# Reviewing a minibinder against a SUKH-4 immunity protein

The starting design is a 65-residue, three-helix minibinder set against a SUKH-4 immunity protein from a Micromonosporaceae toxin-antitoxin system.

Target: MNVSNEAALGVVLDTTTVPAEVTVDGERLSVIGYVWEPTTELVGLDSAGAVWSYSPDRGSRAPMNSSVAALRRFLDSFGEFFATTDDPPPATYTAEQMAEKLAAFRRGEIKPAAGKREDRKARIKQLKETLREIDEPAAEAGWWSLILEQVDDGIL

Starting design: MSRYKHWNKEYFEKFKILRKYKKIIFKKLGDKASEDDKKDFLRDTMEAMQVVEDPEEFLKKVLKA

Predicted complex (target, then binder):
């Protein structure tokens, strides 16, 4: 059982508020938890023990991890990554301000901020290497790929 | 740590909206913008999208300029 790392990504491995199973594409998944809220995205196991995300709204699934053990190691790795991140508070810009920033970049007038970006790049590279060692298919595609895109884009 | 406090279904859905425009945004930023500049712009855009009523109309307004 993960102690605090499930909360870091909103993954909750708890069966008390979810159905016991769902059927998708003619296959049964044993539900073991959810992402964010029990009605949003379910986490389920197929007969081989592989982990899937299931979207009740769409009636569709995506591969998550090859096993629950791999899922837990992913959650630990992301939890550690976010626990050591020290991002400044974001500024909020109007559409007009964002358009001005876009135009300034086109003209080459904005200089990159020096400093912490190299540390973050190295931390992301290490995270990705760790995830590949744990579960390479999950680190390269599936449900986690959108999470990793957000991390790589600096959005997470 | 503060960033993951905002991670929820709504944040994820807004990211998917932003993602639809990512190629257009990068093209408009141009060749003089570094990869880090592009990521900074995406982050700023994503944060601004959190406080508007219609995130997709916000993006269209930004990109019309």
């Amino acid at each position: 059982m993960n102690v605090s790392n499930e909360a870091a990504l909103g993954v909750v491995l708890d069966t008390t508020t979810v159905p016991a199973e769902v059927t998708v594409d003619g296959e049964r998944l044993s539900v073991i938890g959810y992402v964010w809220e029990p009605t949003t995205e379910l986490v389920g196991l197929d007969s081989a023990g592989a982990v899937w995300s299931y979207s009740p709204d769409r009636g569709s699934r995506a591969p998550m991890n090859s096993s629950v053990a791999a899922l837990r190691r992913f959650l630990d790795s992301f939890g550690e990554f976010f626990a050591t991140t020290d991002d400044p508070p974001p500024a909020t810009y109007t559409a007009e301000q964002m358009a001005e920033k876009l135009a300034a970049f086109r003209r080459g007038e904005i200089k990159p901020a020096a400093g912490k970006r190299e540390d973050r790049k190295a931390r992301i590279k290490q995270l990705k290497e760790t995830l590949r060692e744990i579960d390479e298919p999950a680190a390269e595609a599936g449900w986690w790929s959108l999470i990793l895109e957000q991390v790589d884009d600096g959005i997470l | 740590m503060s960033r993951y406090k905002h991670w929820n279904k709504e944040y994820f859905e807004k990211f998917k909206i932003l993602r639809k425009y990512k190629k257009i945004i990068f093209k408009k930023l141009g060749d003089k913008a570094s990869e880090d500049d592009k990521k900074d712009f995406l982050r700023d855009t994503m944060e601004a999208m959190q406080v508007v009523e219609d995130p997709e109309e916000f993006l269209k307004k930004v990109l019309k300029a």

The binder's opening loop and first helix cover target L9, W36 and the stretch from L146 to L156. The end of that helix joins the other two against the target helix carrying A95, M98, L102 and F105.

All structures and binding effects here come from computation rather than measurement. Each round makes replacements in the template, the best design so far, and they carry forward only if they improve on it.

## Round 1: W7I

Binder W7, in the opening loop, nestles among target L9, W36, W143, I147 and L156. With isoleucine there, computed binding is essentially unchanged. I7 keeps only L156, which suggests the large ring is dispensable.

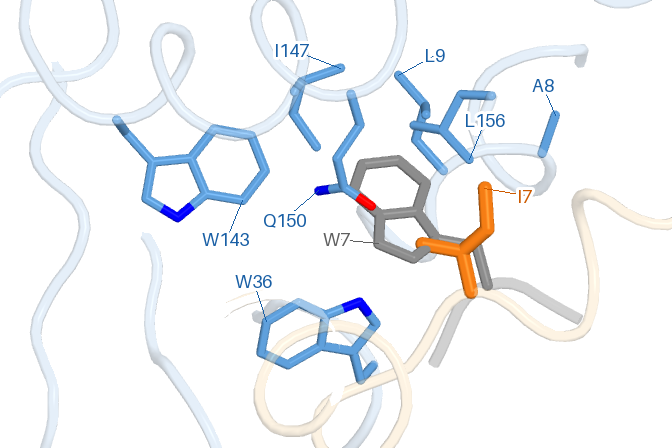
W7I beside target L9, W36 and L156, with the old side chain gray, the new one orange and target residues blue. These views use one predicted model apiece and draw its polar contacts as dashes; the description keeps to bonds found in a majority of the models.

## Round 2: Y11E, F15Y, R19A, L29N

In the first helix, Y11 hydrogen-bonds to target I155, F15 lies against target E149, Q150 and I155, R19 pairs with target E149, and L29 touches target L102 and F105. The variant is inferior by the score. Y15 adds hydrogen bonds to target E149 and D153, but E11 and A19 disengage and N29 shifts to target R106. The lost contacts may outweigh the new ones.

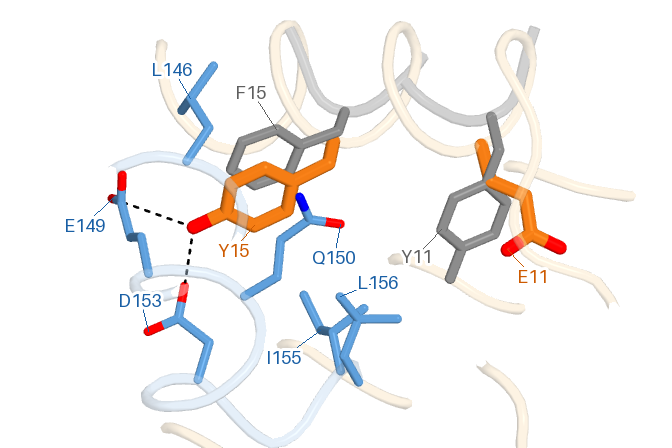
F15Y and Y11E near target E149, D153 and I155.

## Round 3: M46D

M46, in the second helix, rests on target I155. Computed binding holds about level. D46 still reaches I155, so this contact apparently does not require a hydrophobic side chain.

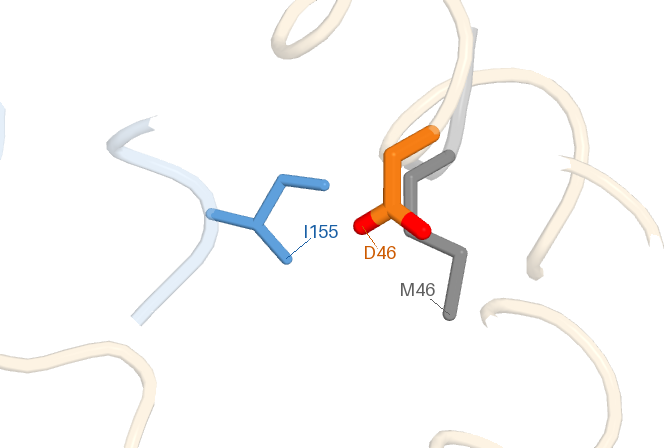
M46D beside target I155.

## Round 4: R3G, R19V, K32I

Binder R3 and R19 form salt bridges with target D87 and E149 respectively, while loop residue K32 touches target G108. The variant is expected to be a much weaker binder. It has no reliably modelled position, so contacts cannot explain the drop.

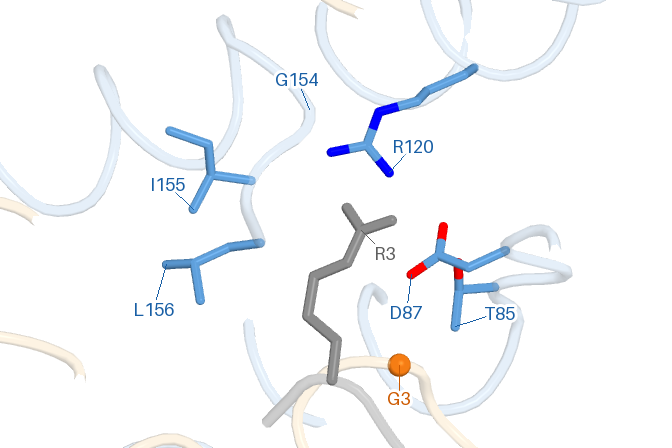
R3G with target D87, I155 and L156.

## Round 5: R19F

Besides its salt bridge, binder R19 lies along target L146. The replacement scores about the same as the template. F19 touches only target E149, without charge pairing, so that bridge alone seems unnecessary.

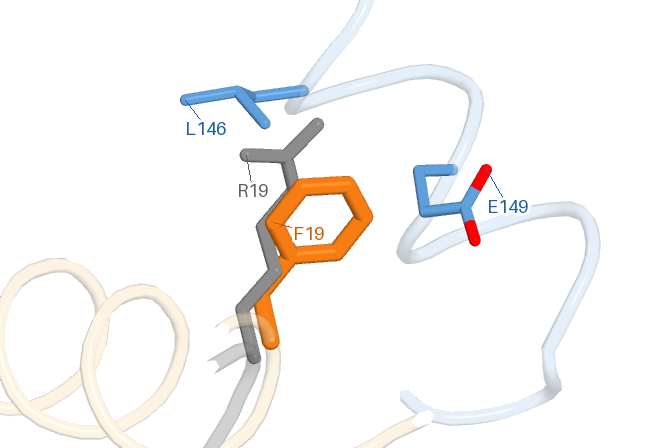
R19F beside target L146 and E149.

## Round 6: R3G

Binder R3 pairs with target D87 and bonds to the backbone of G154 and L156, but sits near the target's positive R120. Computed binding hardly moves. G3 only grazes target F82, and relief from repulsion may offset the lost bonds. R3G alone therefore does not account for round 4.

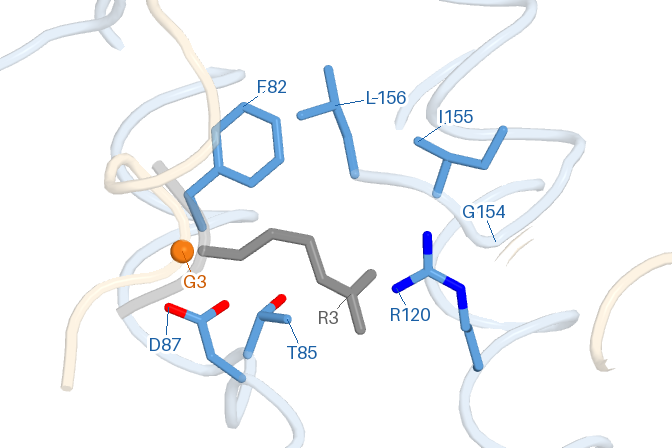
R3G with target F82, D87 and R120.

## Round 7: F12L, F15V, K22M, A48I

Binder F12 covers target W36 and L146, F15 covers target E149, Q150 and I155, K22 bridges target E149 and D153, and A48 skims target Y93. Computed binding goes down sharply. Although I48 gains packing against target Y93 and M98, L12 keeps only W36, V15 keeps only I155, and M22 loses both salt bridges. The first helix probably gives up too much at once.

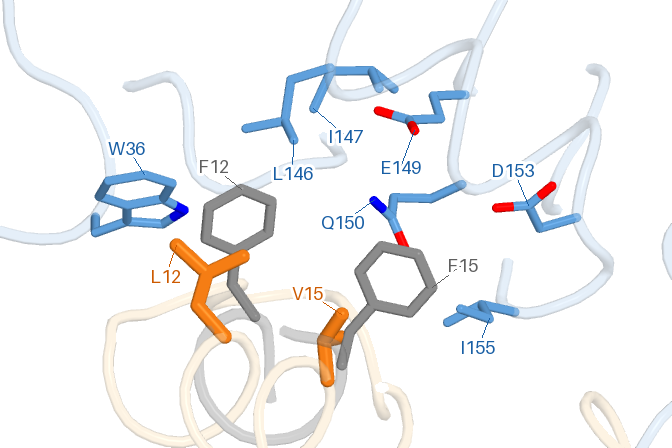
F15V and F12L near target W36, L146 and I155.

## Round 8: W7S, K22Y, F41L

Binder W7 sits by target L9 and W36, K22 pairs with target E149 and D153, and second-helix F41 lies against target M98, K101, L102 and F105. The result is far inferior by the score. No dependable placement emerges, so blaming the loss of two aromatic side chains and a charge is conjecture.

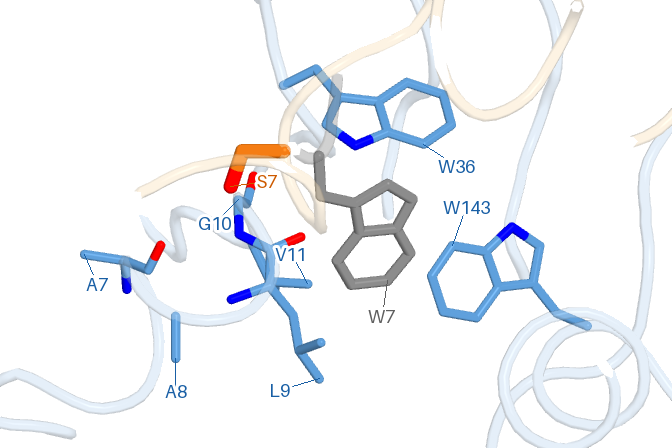
W7S near target L9, W36 and W143, with the variant overlaid on the template's pose.

## Round 9: N8I, D36L, F41V, F58M

Binder N8 brushes target W36, D36 pairs with target K121, F41 spans target M98 to F105, and third-helix F58 touches target T94 and A95. This variant is expected to be a weaker binder. I8 stays peripheral, L36 loses the salt bridge, V41 loses target M98 and K101, and M58 loses target T94. Any of these losses could contribute.

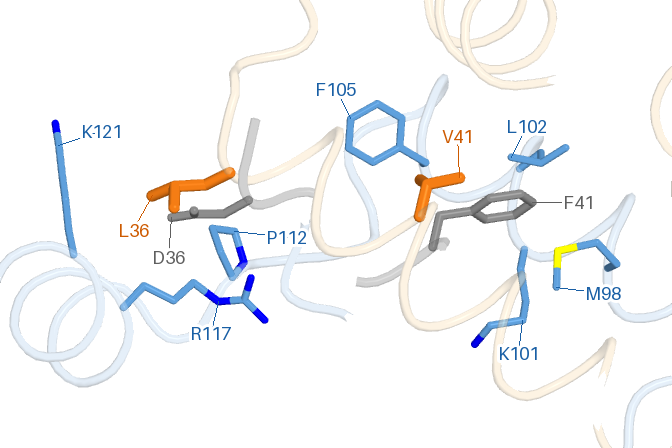
F41V and D36L with target M98, F105 and K121.

## Round 10: F15R

Binder F15 lies across target E149, Q150 and I155. Arginine leaves the score about where it was. R15 touches target Q150 and L156, suggesting that this partly polar site does not need a ring.

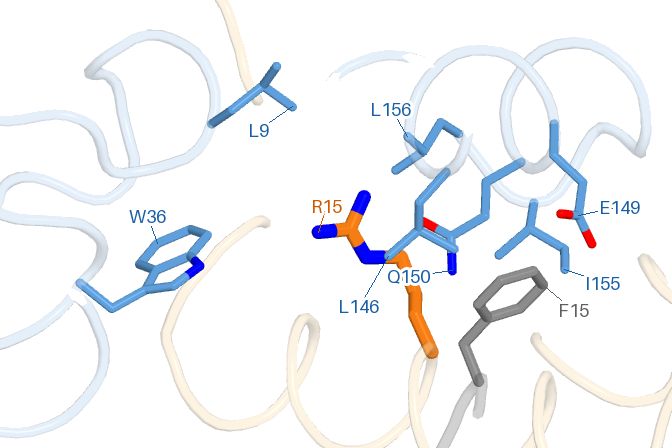
F15R among target Q150, I155 and L156.

## Round 11: L29M

L29, at the end of the first helix, meets target L102 and F105. Computed binding goes up, and the variant becomes the template. M29 has the same partners, and its longer, flexible chain may fit their hydrophobic surface better. Elsewhere, binder W7 gains target F82 and W144, which could also help.

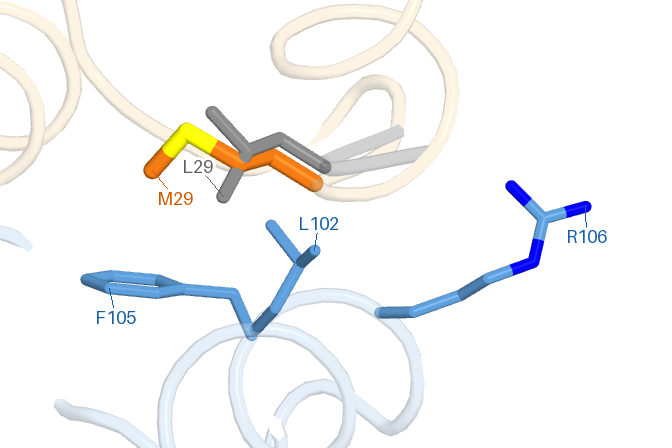
L29M beside target L102 and F105.

## Round 12: K27D, M29E, F41E

Binder K27 grazes target R106, while M29 and F41 share the surface around target L102. Computed binding falls steeply. D27 remains marginal, E29 moves toward target R106 through G108, and E41 forms a salt bridge with target K101. That bridge probably cannot repay the cost of bringing carboxylates onto a hydrophobic patch.

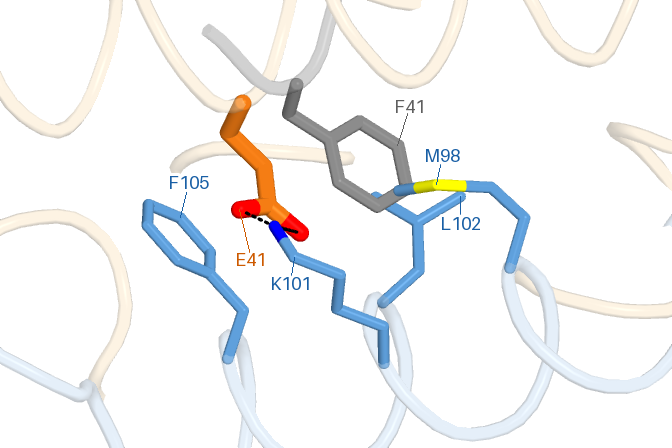
F41E with target K101, L102 and F105.

## Round 13: Y4W, D36E, L42Q, K61R

Binder Y4 lies against target A8, L9 and F82, while binder D36, L42 and K61 touch target A113, D153 and A95 respectively. The variant is markedly inferior by the score. W4 loses L9, E36 pairs with target R117, and Q42 and R61 keep their partners. The opening loop also loses hydrogen bonds, but these modest shifts do not clearly explain so large a drop.

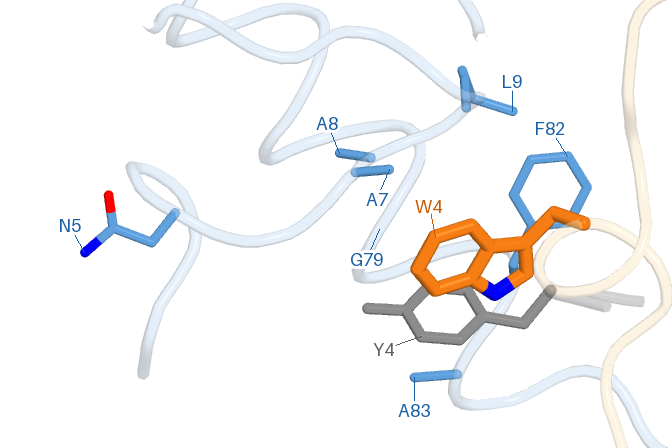
Y4W near target A8, L9 and F82.

## Round 14: K32Y, E47D, A48S

Binder K32 only skims target P112, as E47 does target P90 and A91, and A48 target Y93. The variant is expected to be a stronger binder and becomes the template. Y32 lies against target R107 and G108, D47 meets target P90, and S48 hydrogen-bonds to the backbone of target Y93. The binder's first two residues also engage target T85 through D87. Firmer edge contacts plausibly help, though no replacement is isolated.

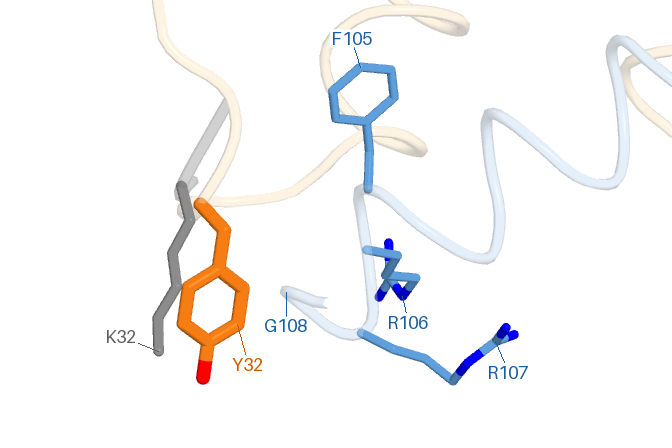
K32Y beside target R107 and G108.

## Round 15: R3K, D36N, F41M

Binder R3 pairs with target D87, D36 pairs with target K121, and F41 covers target M98, K101 and L102. Computed binding goes down. Both salt bridges disappear, M41 trades target M98 for F105, and the binder's N-terminus loses its new contacts. Given round 6, positions 36 and 41 are likelier causes, although the template has since changed.

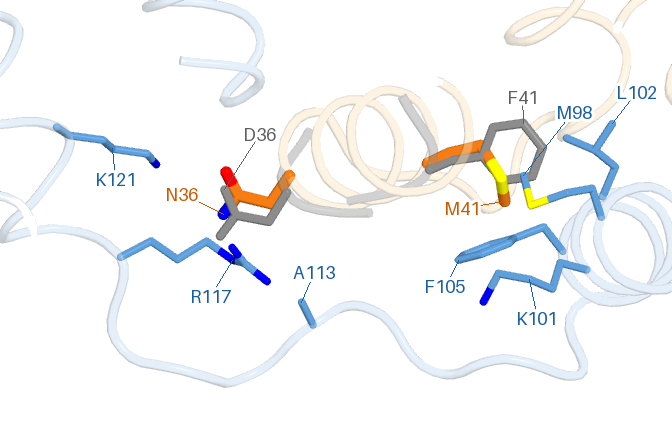
F41M and D36N with target M98, L102 and K121.

## Round 16: W7Y, F15L, K16L, K27E

Binder W7 touches target L9, W36, I147, Q150 and L156, and F15 touches target E149, Q150 and I155. Binder K16 sits near the target's positive R58, and the backbone of K27 bonds to target R106. The variant is superior by the score and becomes the template. Y7 and L15 retain part of the old packing, E27 keeps the backbone bond, and L16 meets target L146. Exchanging repulsion for hydrophobic contact may contribute, as may a new salt bridge from binder K9 to target E37.

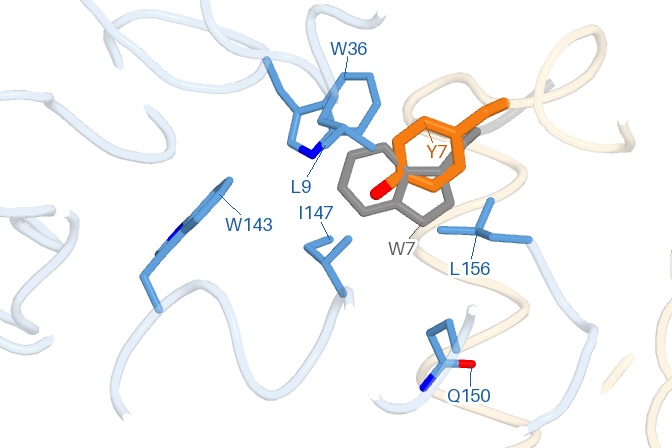
W7Y among target L9, W36 and L156.

## Round 17: K9L

Binder K9 rests on target W36 and pairs with target E37. Computed binding is little changed, so the template stays. Leucine keeps the W36 contact, suggesting the salt bridge adds little.

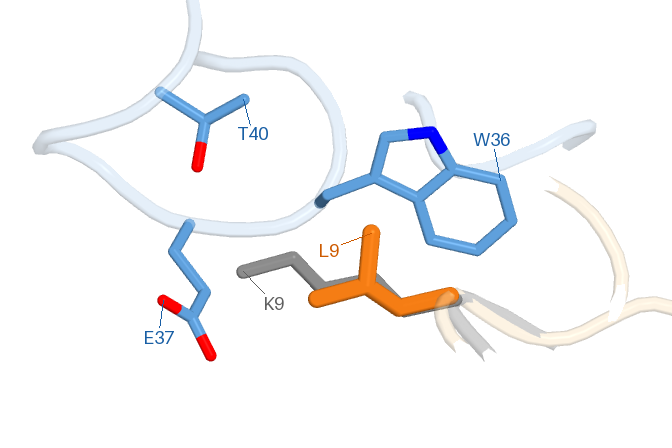
K9L beside target W36 and E37.

## The final design

The best design comes from round 16 and carries W7Y, F15L, K16L, K27E, L29M, K32Y, E47D and A48S. Its interface is confidently modelled, and it is expected to be a much stronger binder than the start.

Final design: MSRYKHYNKEYFEKLLILRKYKKIIFEKMGDYASEDDKKDFLRDTMDSMQVVEDPEEFLKKVLKA

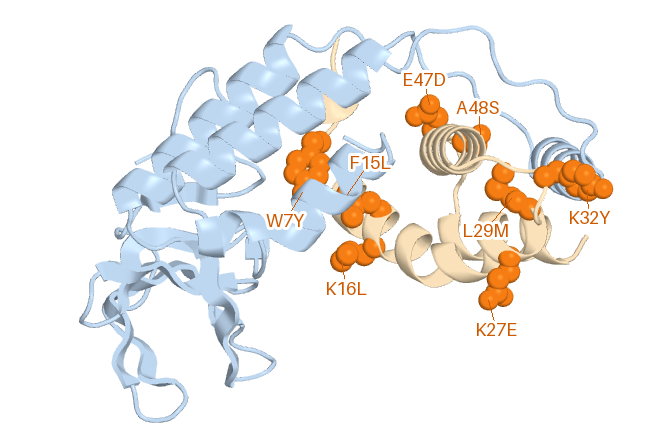
The final complex, with the target pale blue, the binder pale orange and replaced side chains as orange spheres.

## What the predictions favor

The predictions favor hydrophobic cover for target M98, L102 and F105, supplied by binder M29 and F41. Methionine at 29 is the only gain isolated by a single replacement. Every variant lacking F41 fares worse, though always alongside other changes. Polar or acidic residues on this patch look best avoided.

Around target L9, W36, L146 and I155, the favored design uses aromatic binder residues at 4, 7, 11 and 12 and leucines at 15 and 16. It also matches charges, with binder K22 facing target E149 and D153, and binder D36 facing target K121. Keeping Y4, Y11, F12, K22 and D36 is prudent, although that evidence comes from combined replacements, as does the support for Y32 and the hydrogen-bonding S48.

Binder positions 3, 7, 9, 15, 19 and 46 each tolerate the single replacement tried and offer room to explore. The predictions discourage stripping several first-helix contacts together.